# A nanobody against a nickel-type superoxide dismutase maturation protease

The starting design is a nanobody modelled against strands and loops of the nickel-type superoxide dismutase maturation protease from a Chloroflexota bacterium.

Target: MPGRRWRFAAFPMRIHGSSMLPLLPEGALVLAVPVSARTVLRVGDVVAARRPDRPQVELIKRISEIRAPGTYYLLGDNPLESTDSRHFGVVTQEHMTARVRWRYWPFPPRALS

Starting design: QVKLQESGGGLVQPGGSLRLSCASSVPVSRFAAVGWYRQAPGKQRELVAGILAGDFIIYADSVKGRFTISRDDAKNTVFLQMNSLTTEDTAVYYCNAILDDETESGPYWGQGTQVTVSS

Folding the sequences together gives this model.
């Protein structure tokens, strides 16, 4: 029988900022899975990524376009409040840290792509 | 296919206690999240308590100190112990779960159990 799998794929994150409104407001609680070099990412996926020009900054954005294999154009869902690929360009796979899969709060809990 | 079945609701006086159970058709250890929501008449469904990604436990502010969520892996069951109940706790209580699996989705919902707090 399966034992504990709590060091598994999924982990919780709390959302800060307004760049992903209306879906993910400030304080939203989500579940994410880590991204590796082998993870297949698709247009529409919500991701956590390190900002390439400021790698200490991690942000949550949506993949709007795949411009080359492993090369992603990221946009916030709330464009007026988002610093995203319009400002820092494409983000490569090595800077992707997680795929955000589910919103647990606020209601309703739902899959995010 | 995950199936969730709530039980333990009923009528109770203010100040009383109830324990809700959510029986799962799959091991509860497979959940990335599991917990309780409630819906009072005329209100939106709201989060009550959850166990996220292992042992990260959250509570709505309105129930902190009165409600305790727990799980029993051997019984494949999640519990909500509700103490010091008030009429504002009257609602249908729903169990909700999300599997920790790349290929399967949730959320999965139970059918709900009614809790009525009335003098």
């Amino acid at each position: 029988m399966p034992g504990r799998r709590w060091r598994f794929a999924a982990f919780p994150m709390r959302i800060h900022g307004s760049s992903m409104l209306p879906l993910l407001p400030e304080g939203a609680l989500v579940l994410a899975v880590p991204v590796s070099a082998r993870t297949v990412l698709r247009v529409g996926d919500v991701v956590a990524a390190r900002r390439p020009d400021r790698p200490q900054v991690e942000l949550i954005k949506r993949i709007s376009e795949i411009r080359a294999p492993g090369t992603y154009y990221l946009l916030g869902d709330n464009p007026l409040e988002s610093t995203d690929s319009r400002h820092f360009g494409v983000v490569t796979q090595e800077h992707m840290t997680a795929r955000v899969r589910w919103r647990y709060w606020p209601f309703p809990p739902r899959a995010l792509s | 296919q995950v199936k969730l079945q709530e039980s333990g609701g009923g009528l109770v006086q203010p100040g009383g206690s109830l324990r809700l159970s959510c029986a799962s058709s799959v091991p509860v250890s497979r959940f990335a999240a599991v917990g309780w929501y409630r819906q009072a008449p005329g209100k939106q469904r709201e989060l009550v308590a959850g166990i996220l990604a292992g042992d990260f436990i959250i509570y709505a502010d309105s129930v902190k100190g009165r409600f305790t969520i727990s799980r029993d892996d051997a019984k494949n069951t999640v519990f909500l112990q509700m103490n010091s109940l008030t009429t504002e706790d009257t609602a249908v209580y729903y169990c909700n779960a999300i599997l920790d699996d790349e290929t399967e989705s949730g959320p999965y919902w139970g059918q709900g159990t009614q809790v009525t707090v009335s003098s």

Numbering is sequential along each chain and follows no antibody scheme. The binder's framework residues Tyr37, Arg45, Leu47 and Trp109 cover target Tyr104, Trp105, Phe107 and Pro109. CDR1 also touches target Tyr104, CDR2 meets Pro12, Leu29 and Tyr104, and CDR3 reaches Phe8 and Trp102.

Nothing here has been measured: all structures and effects on binding are computed. Each design changes the template, meaning the best binder so far, and is compared with it.

## Design 1: I98R

The I98R change is predicted to compromise affinity for the target severely. In the template, CDR3 residue Ile98 rests against target Trp102; with arginine, the binder has no reliable placement. A long, charged side chain probably suits this aromatic surface poorly.

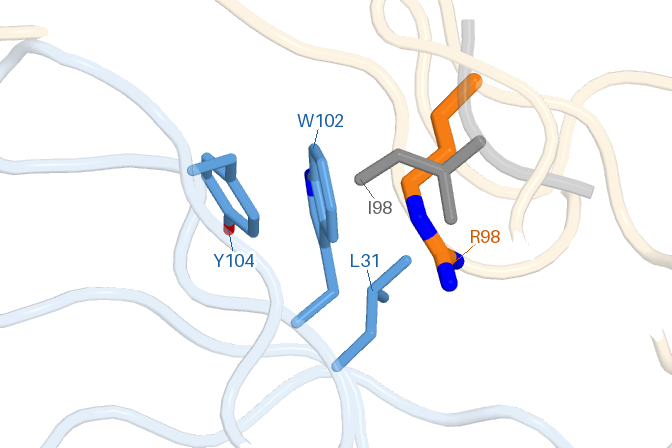
I98R beside target Leu31, Trp102 and Tyr104, with the old side chain gray, the new one orange and target residues blue. These views use one predicted model apiece and draw its polar contacts as dashes; only those that persist from model to model count as bonds in the text.

## Design 2: A53K, I98Q and L99E

For the A53K, I98Q and L99E variant, the predicted strength of binding shrinks sharply. Ala53 in CDR2 grazes target residues 10 to 12, while Ile98 and, more faintly, Leu99 meet target Trp102. The variant finds no convincing fit. Making three nonpolar positions polar may be costly, but their effects cannot be separated.

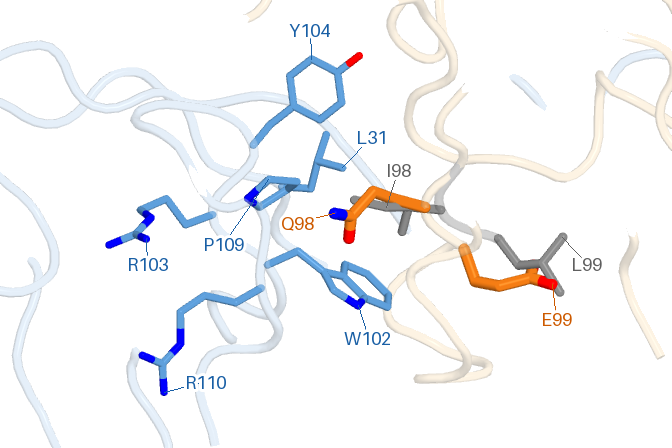
I98Q and L99E laid onto the template's pose, near target Leu31, Trp102 and Tyr104.

## Design 3: L52V

The L52V variant, set against the template, is expected to be a weaker binder. Leu52 in CDR2 spans target Leu29 and Tyr104, and with valine the binder's position becomes uncertain. Valine is still hydrophobic but shorter, which suggests that reach matters here.

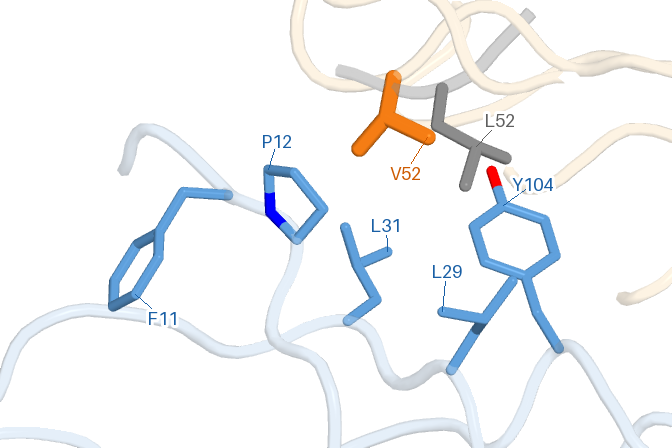
L52V near target Pro12, Leu29, Leu31 and Tyr104.

## Design 4: P107A

The prediction for P107A is improved binding to the target. This CDR3 position trades contact with target Pro109 for contact with Trp102. Binder Asp100 leaves target Phe8, forms a salt bridge with Arg101, and both touches and hydrogen-bonds to Trp102. Binder Leu52 loses target Leu29. Removing proline's backbone constraint may let CDR3 settle against the target strand. P107A joins the template.

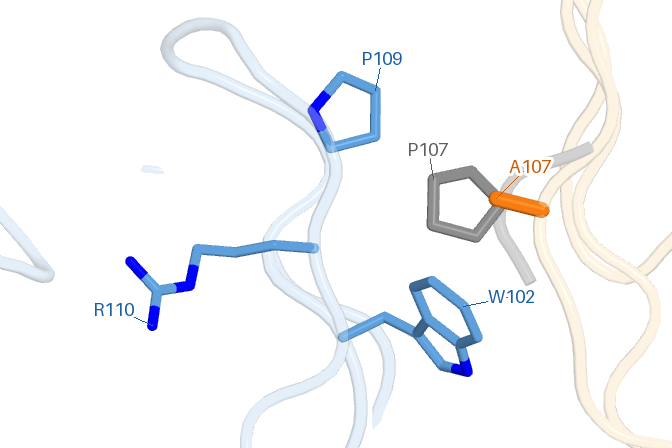
P107A near target Trp102, Pro109 and Arg110.

## Design 5: I98Y

With I98Y in place, computed binding falls. In the updated template, Ile98 nestles among target Leu31, Trp102 and Tyr104. Tyrosine keeps the first two but exchanges Tyr104 for Arg101. The binder shifts, and its Ala33, Tyr37 and Leu52 each lose a target partner, although its Ala53 gains target Ala10. The ring seems too bulky for this site.

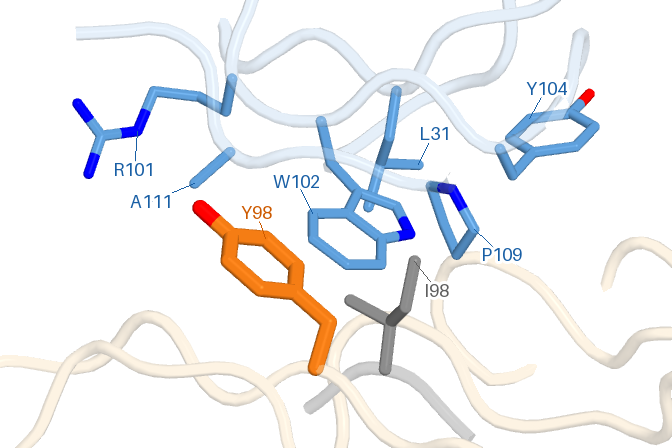
I98Y among target Leu31, Arg101, Trp102 and Tyr104.

## Design 6: G50P, D100Y and S105D

With G50P, D100Y and S105D, this binder is predicted to grip the target worse. Pro50 in CDR2 presses on target Tyr104, which glycine only skims. In CDR3, Tyr100 hydrogen-bonds to target Arg101 but gives up the salt bridge and Trp102. Asp105, replacing a lightly engaged serine, takes over the bridge and touches Trp102. The pose shifts, and no single change can be blamed from this design alone.

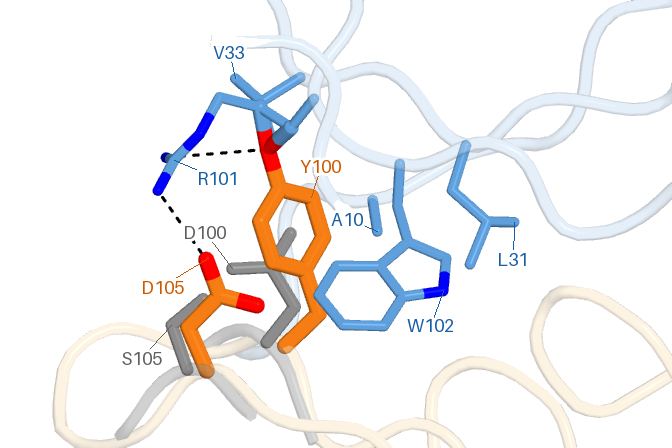
D100Y and S105D near target Val33, Arg101 and Trp102.

## Design 7: G35E

The G35E change greatly compromises modelled affinity. Gly35 in CDR1 lies just within reach of target Tyr104, and glutamate leaves the complex poorly defined. There is probably little room for a large side chain, especially a charged one that must shed water.

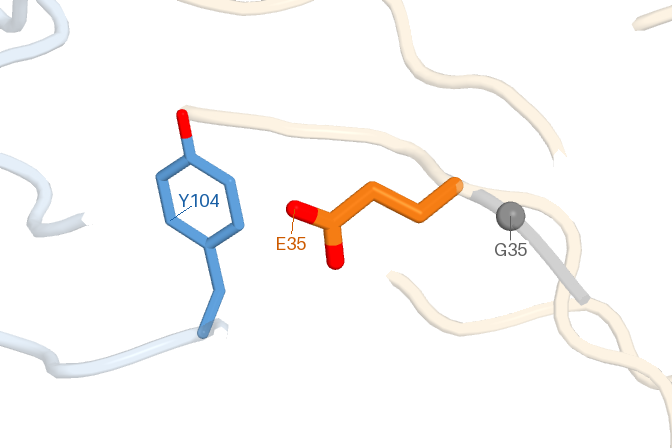
G35E beside target Tyr104.

## Design 8: A32L

For the A32L variant, the expected strength of binding shrinks. Ala32 in CDR1 only brushes target Ala10 and Leu31, whereas leucine reaches Trp102, and binder Gly35 gains a backbone hydrogen bond to target Tyr104. However, binder Ala53 and Ile98 lose target Pro12 and Leu31, respectively, and Asp100 loses its hydrogen bond to target Trp102. These losses may outweigh the gains.

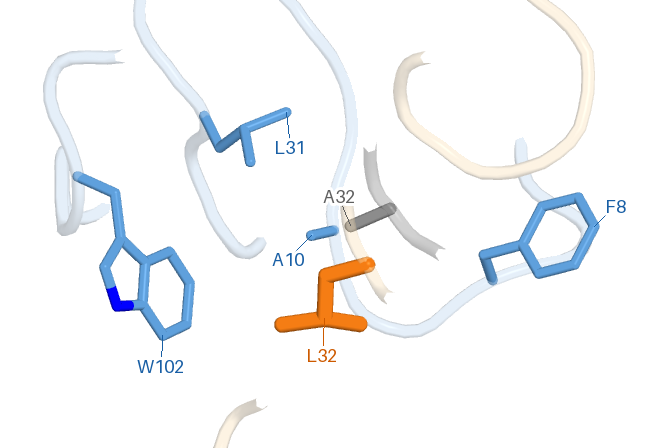
A32L near target Phe8, Ala10, Leu31 and Trp102.

## Design 9: L52K

Set against the template, the L52K variant is a far weaker binder by prediction. Leu52 sits among target Pro12, Leu31 and Tyr104, and no dependable pose emerges with lysine. Lysine has the length that valine lacks, but presumably brings an unpaired charge into a hydrophobic patch.

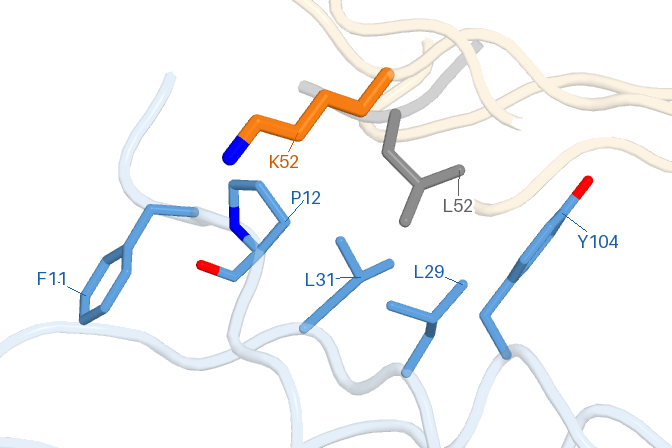
L52K laid onto the template's pose, near target Pro12, Leu29, Leu31 and Tyr104.

## Design 10: D100Y

For D100Y, the model gives impaired binding. Tyrosine lies against target Val33 and Arg101 and hydrogen-bonds to the latter, but aspartate's salt bridge and its hold on Trp102 are gone. This isolates one change from Design 6 and suggests that a small carboxylate serves better here than a neutral ring.

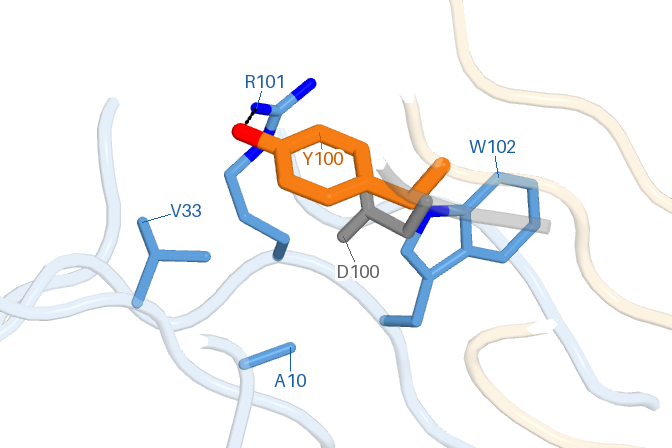
D100Y near target Ala10, Val33, Arg101 and Trp102.

## Design 11: F31D, A33Y and S105E

With F31D, A33Y and S105E in place, predicted binding falls steeply. In the template, Phe31 has no lasting target contact, Ala33 abuts target Tyr104, and Ser105 skims target Arg101 and Trp102. The variant cannot be placed with confidence. Crowding at binder position 33 is plausible, but either added charge could also contribute.

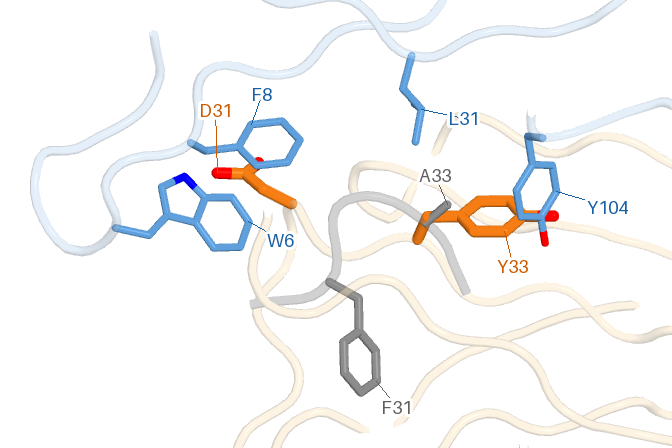
F31D and A33Y laid onto the template's pose, near target Trp6, Phe8, Leu31 and Tyr104.

## Design 12: A53P

With A53P, this binder is expected to grip the target better. Alanine touches target Pro12, whereas proline lies against Ala10, Phe11 and Leu31. Neighboring binder Leu52 also regains target Leu29. The compact ring likely adds nonpolar surface and may steady CDR2. A53P joins P107A in the template.

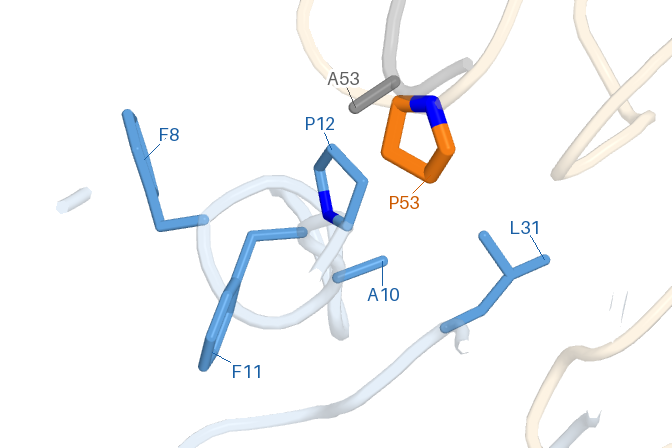
A53P near target Ala10, Phe11, Pro12 and Leu31.

## Design 13: P53Y

The P53Y change is computed to compromise affinity. Tyrosine keeps proline's partners, adds target Pro12 and hydrogen-bonds to the backbone of target Ala32. The hydrogen bond to target Trp102 passes from binder Asp100 to Ser105. These contacts do not explain the decline; proline's rigidity may be what is missed.

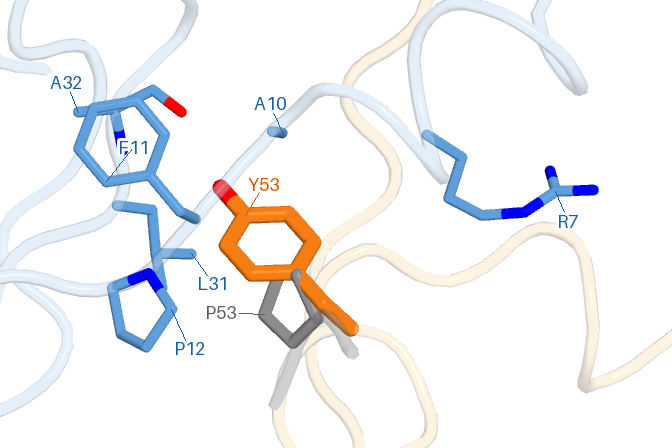
P53Y near target Ala10, Phe11, Pro12, Leu31 and Ala32.

## Design 14: L52P, D100E and S105G

For the L52P, D100E and S105G variant, modelled binding strength shrinks drastically. Binder Leu52 contacts target Pro12, Leu29, Leu31 and Tyr104, while Asp100 and, marginally, Ser105 engage target Arg101 and Trp102. The variant has no trustworthy pose. Losing leucine fits the earlier results at position 52, though the longer acid or flexible glycine could also matter.

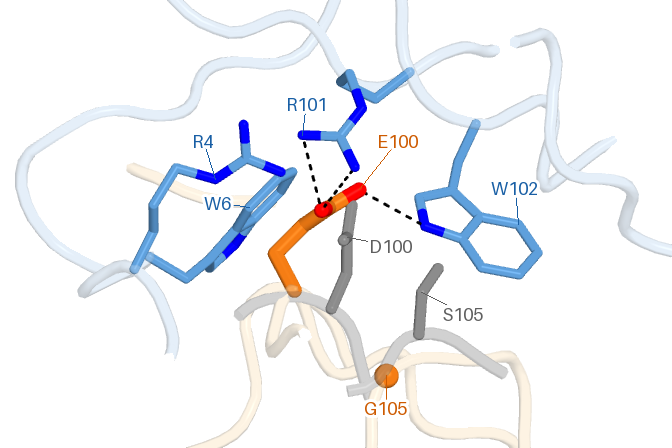
D100E and S105G near target Arg4, Trp6, Arg101 and Trp102.

## Design 15: A32L, D101T and S105I

The A32L, D101T and S105I variant is predicted to be a stronger binder than the template. Position 32 moves from target Trp6 to Leu31. Thr101 grazes target Arg7, where aspartate has no steady partner, and Ile105 makes firmer contact with target Trp102 than serine does.

Added hydrophobic packing is a reasonable explanation, but no change can take sole credit. A32L alone fares worse on an earlier template, so it either depends on context or is offset by its companions. All three are carried forward.

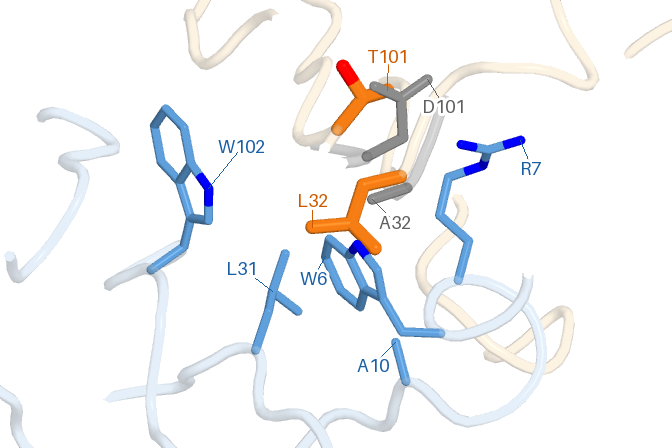
A32L and D101T near target Trp6, Arg7, Leu31 and Trp102.

## Design 16: E102P

The prediction for E102P is heavily impaired binding. Glu102 in CDR3 only brushes target Arg4, proline has no persistent contact, and binder Ile58 gains target Tyr104. The contacts do not account for so large a loss. Proline may distort the loop that presents binder Asp100 and Ile105.

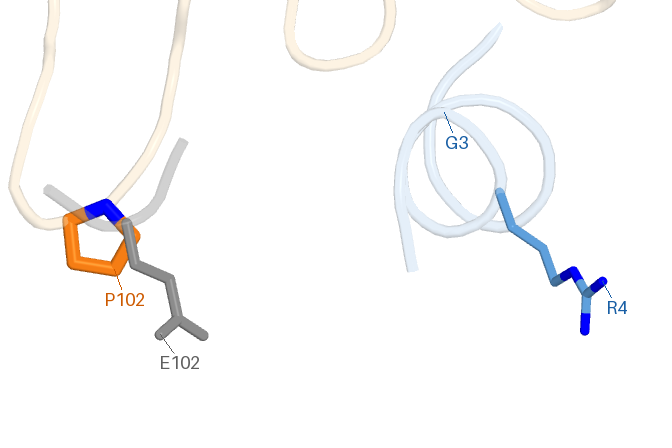
E102P near target Gly3 and Arg4.

## The resulting design

Design 15 is the best overall, carrying A32L, A53P, D101T, S105I and P107A. It is predicted to bind far better than the starting design, and its interface is modelled with confidence.

Final sequence: QVKLQESGGGLVQPGGSLRLSCASSVPVSRFLAVGWYRQAPGKQRELVAGILPGDFIIYADSVKGRFTISRDDAKNTVFLQMNSLTTEDTAVYYCNAILDTETEIGAYWGQGTQVTVSS

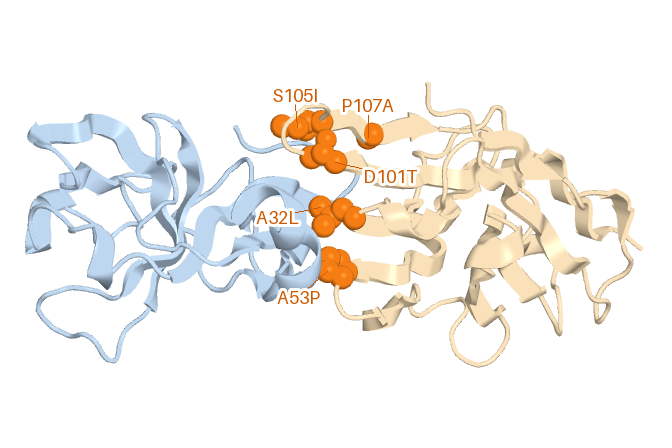
The whole final complex, with the target pale blue, the binder pale orange and the changed side chains as orange spheres.

## What this target wants from a binder

The predictions favor broad hydrophobic coverage. The binder's Tyr37, Arg45, Leu47 and Trp109 remain over target Tyr104, Trp105, Phe107 and Pro109, although alternatives are untested. Binder positions 52 and 98 prefer medium aliphatic side chains: leucine among target Pro12, Leu29, Leu31 and Tyr104, and isoleucine against Trp102 and Tyr104. Proline suits position 53, beside target Ala10 and Leu31.

In CDR3, the models favor aspartate at 100, pairing with target Arg101 and hydrogen-bonding to Trp102, and alanine over proline at 107. Binder Leu32, Thr101 and Ile105 are supported only as a set.

The predictions argue against acid at binder position 35, positive charge at 52 or 98, a shorter side chain at 52, and tyrosine in place of Pro53, Ile98 or Asp100. Proline has to be judged site by site: it is favored at 53 and strongly disfavored at 102.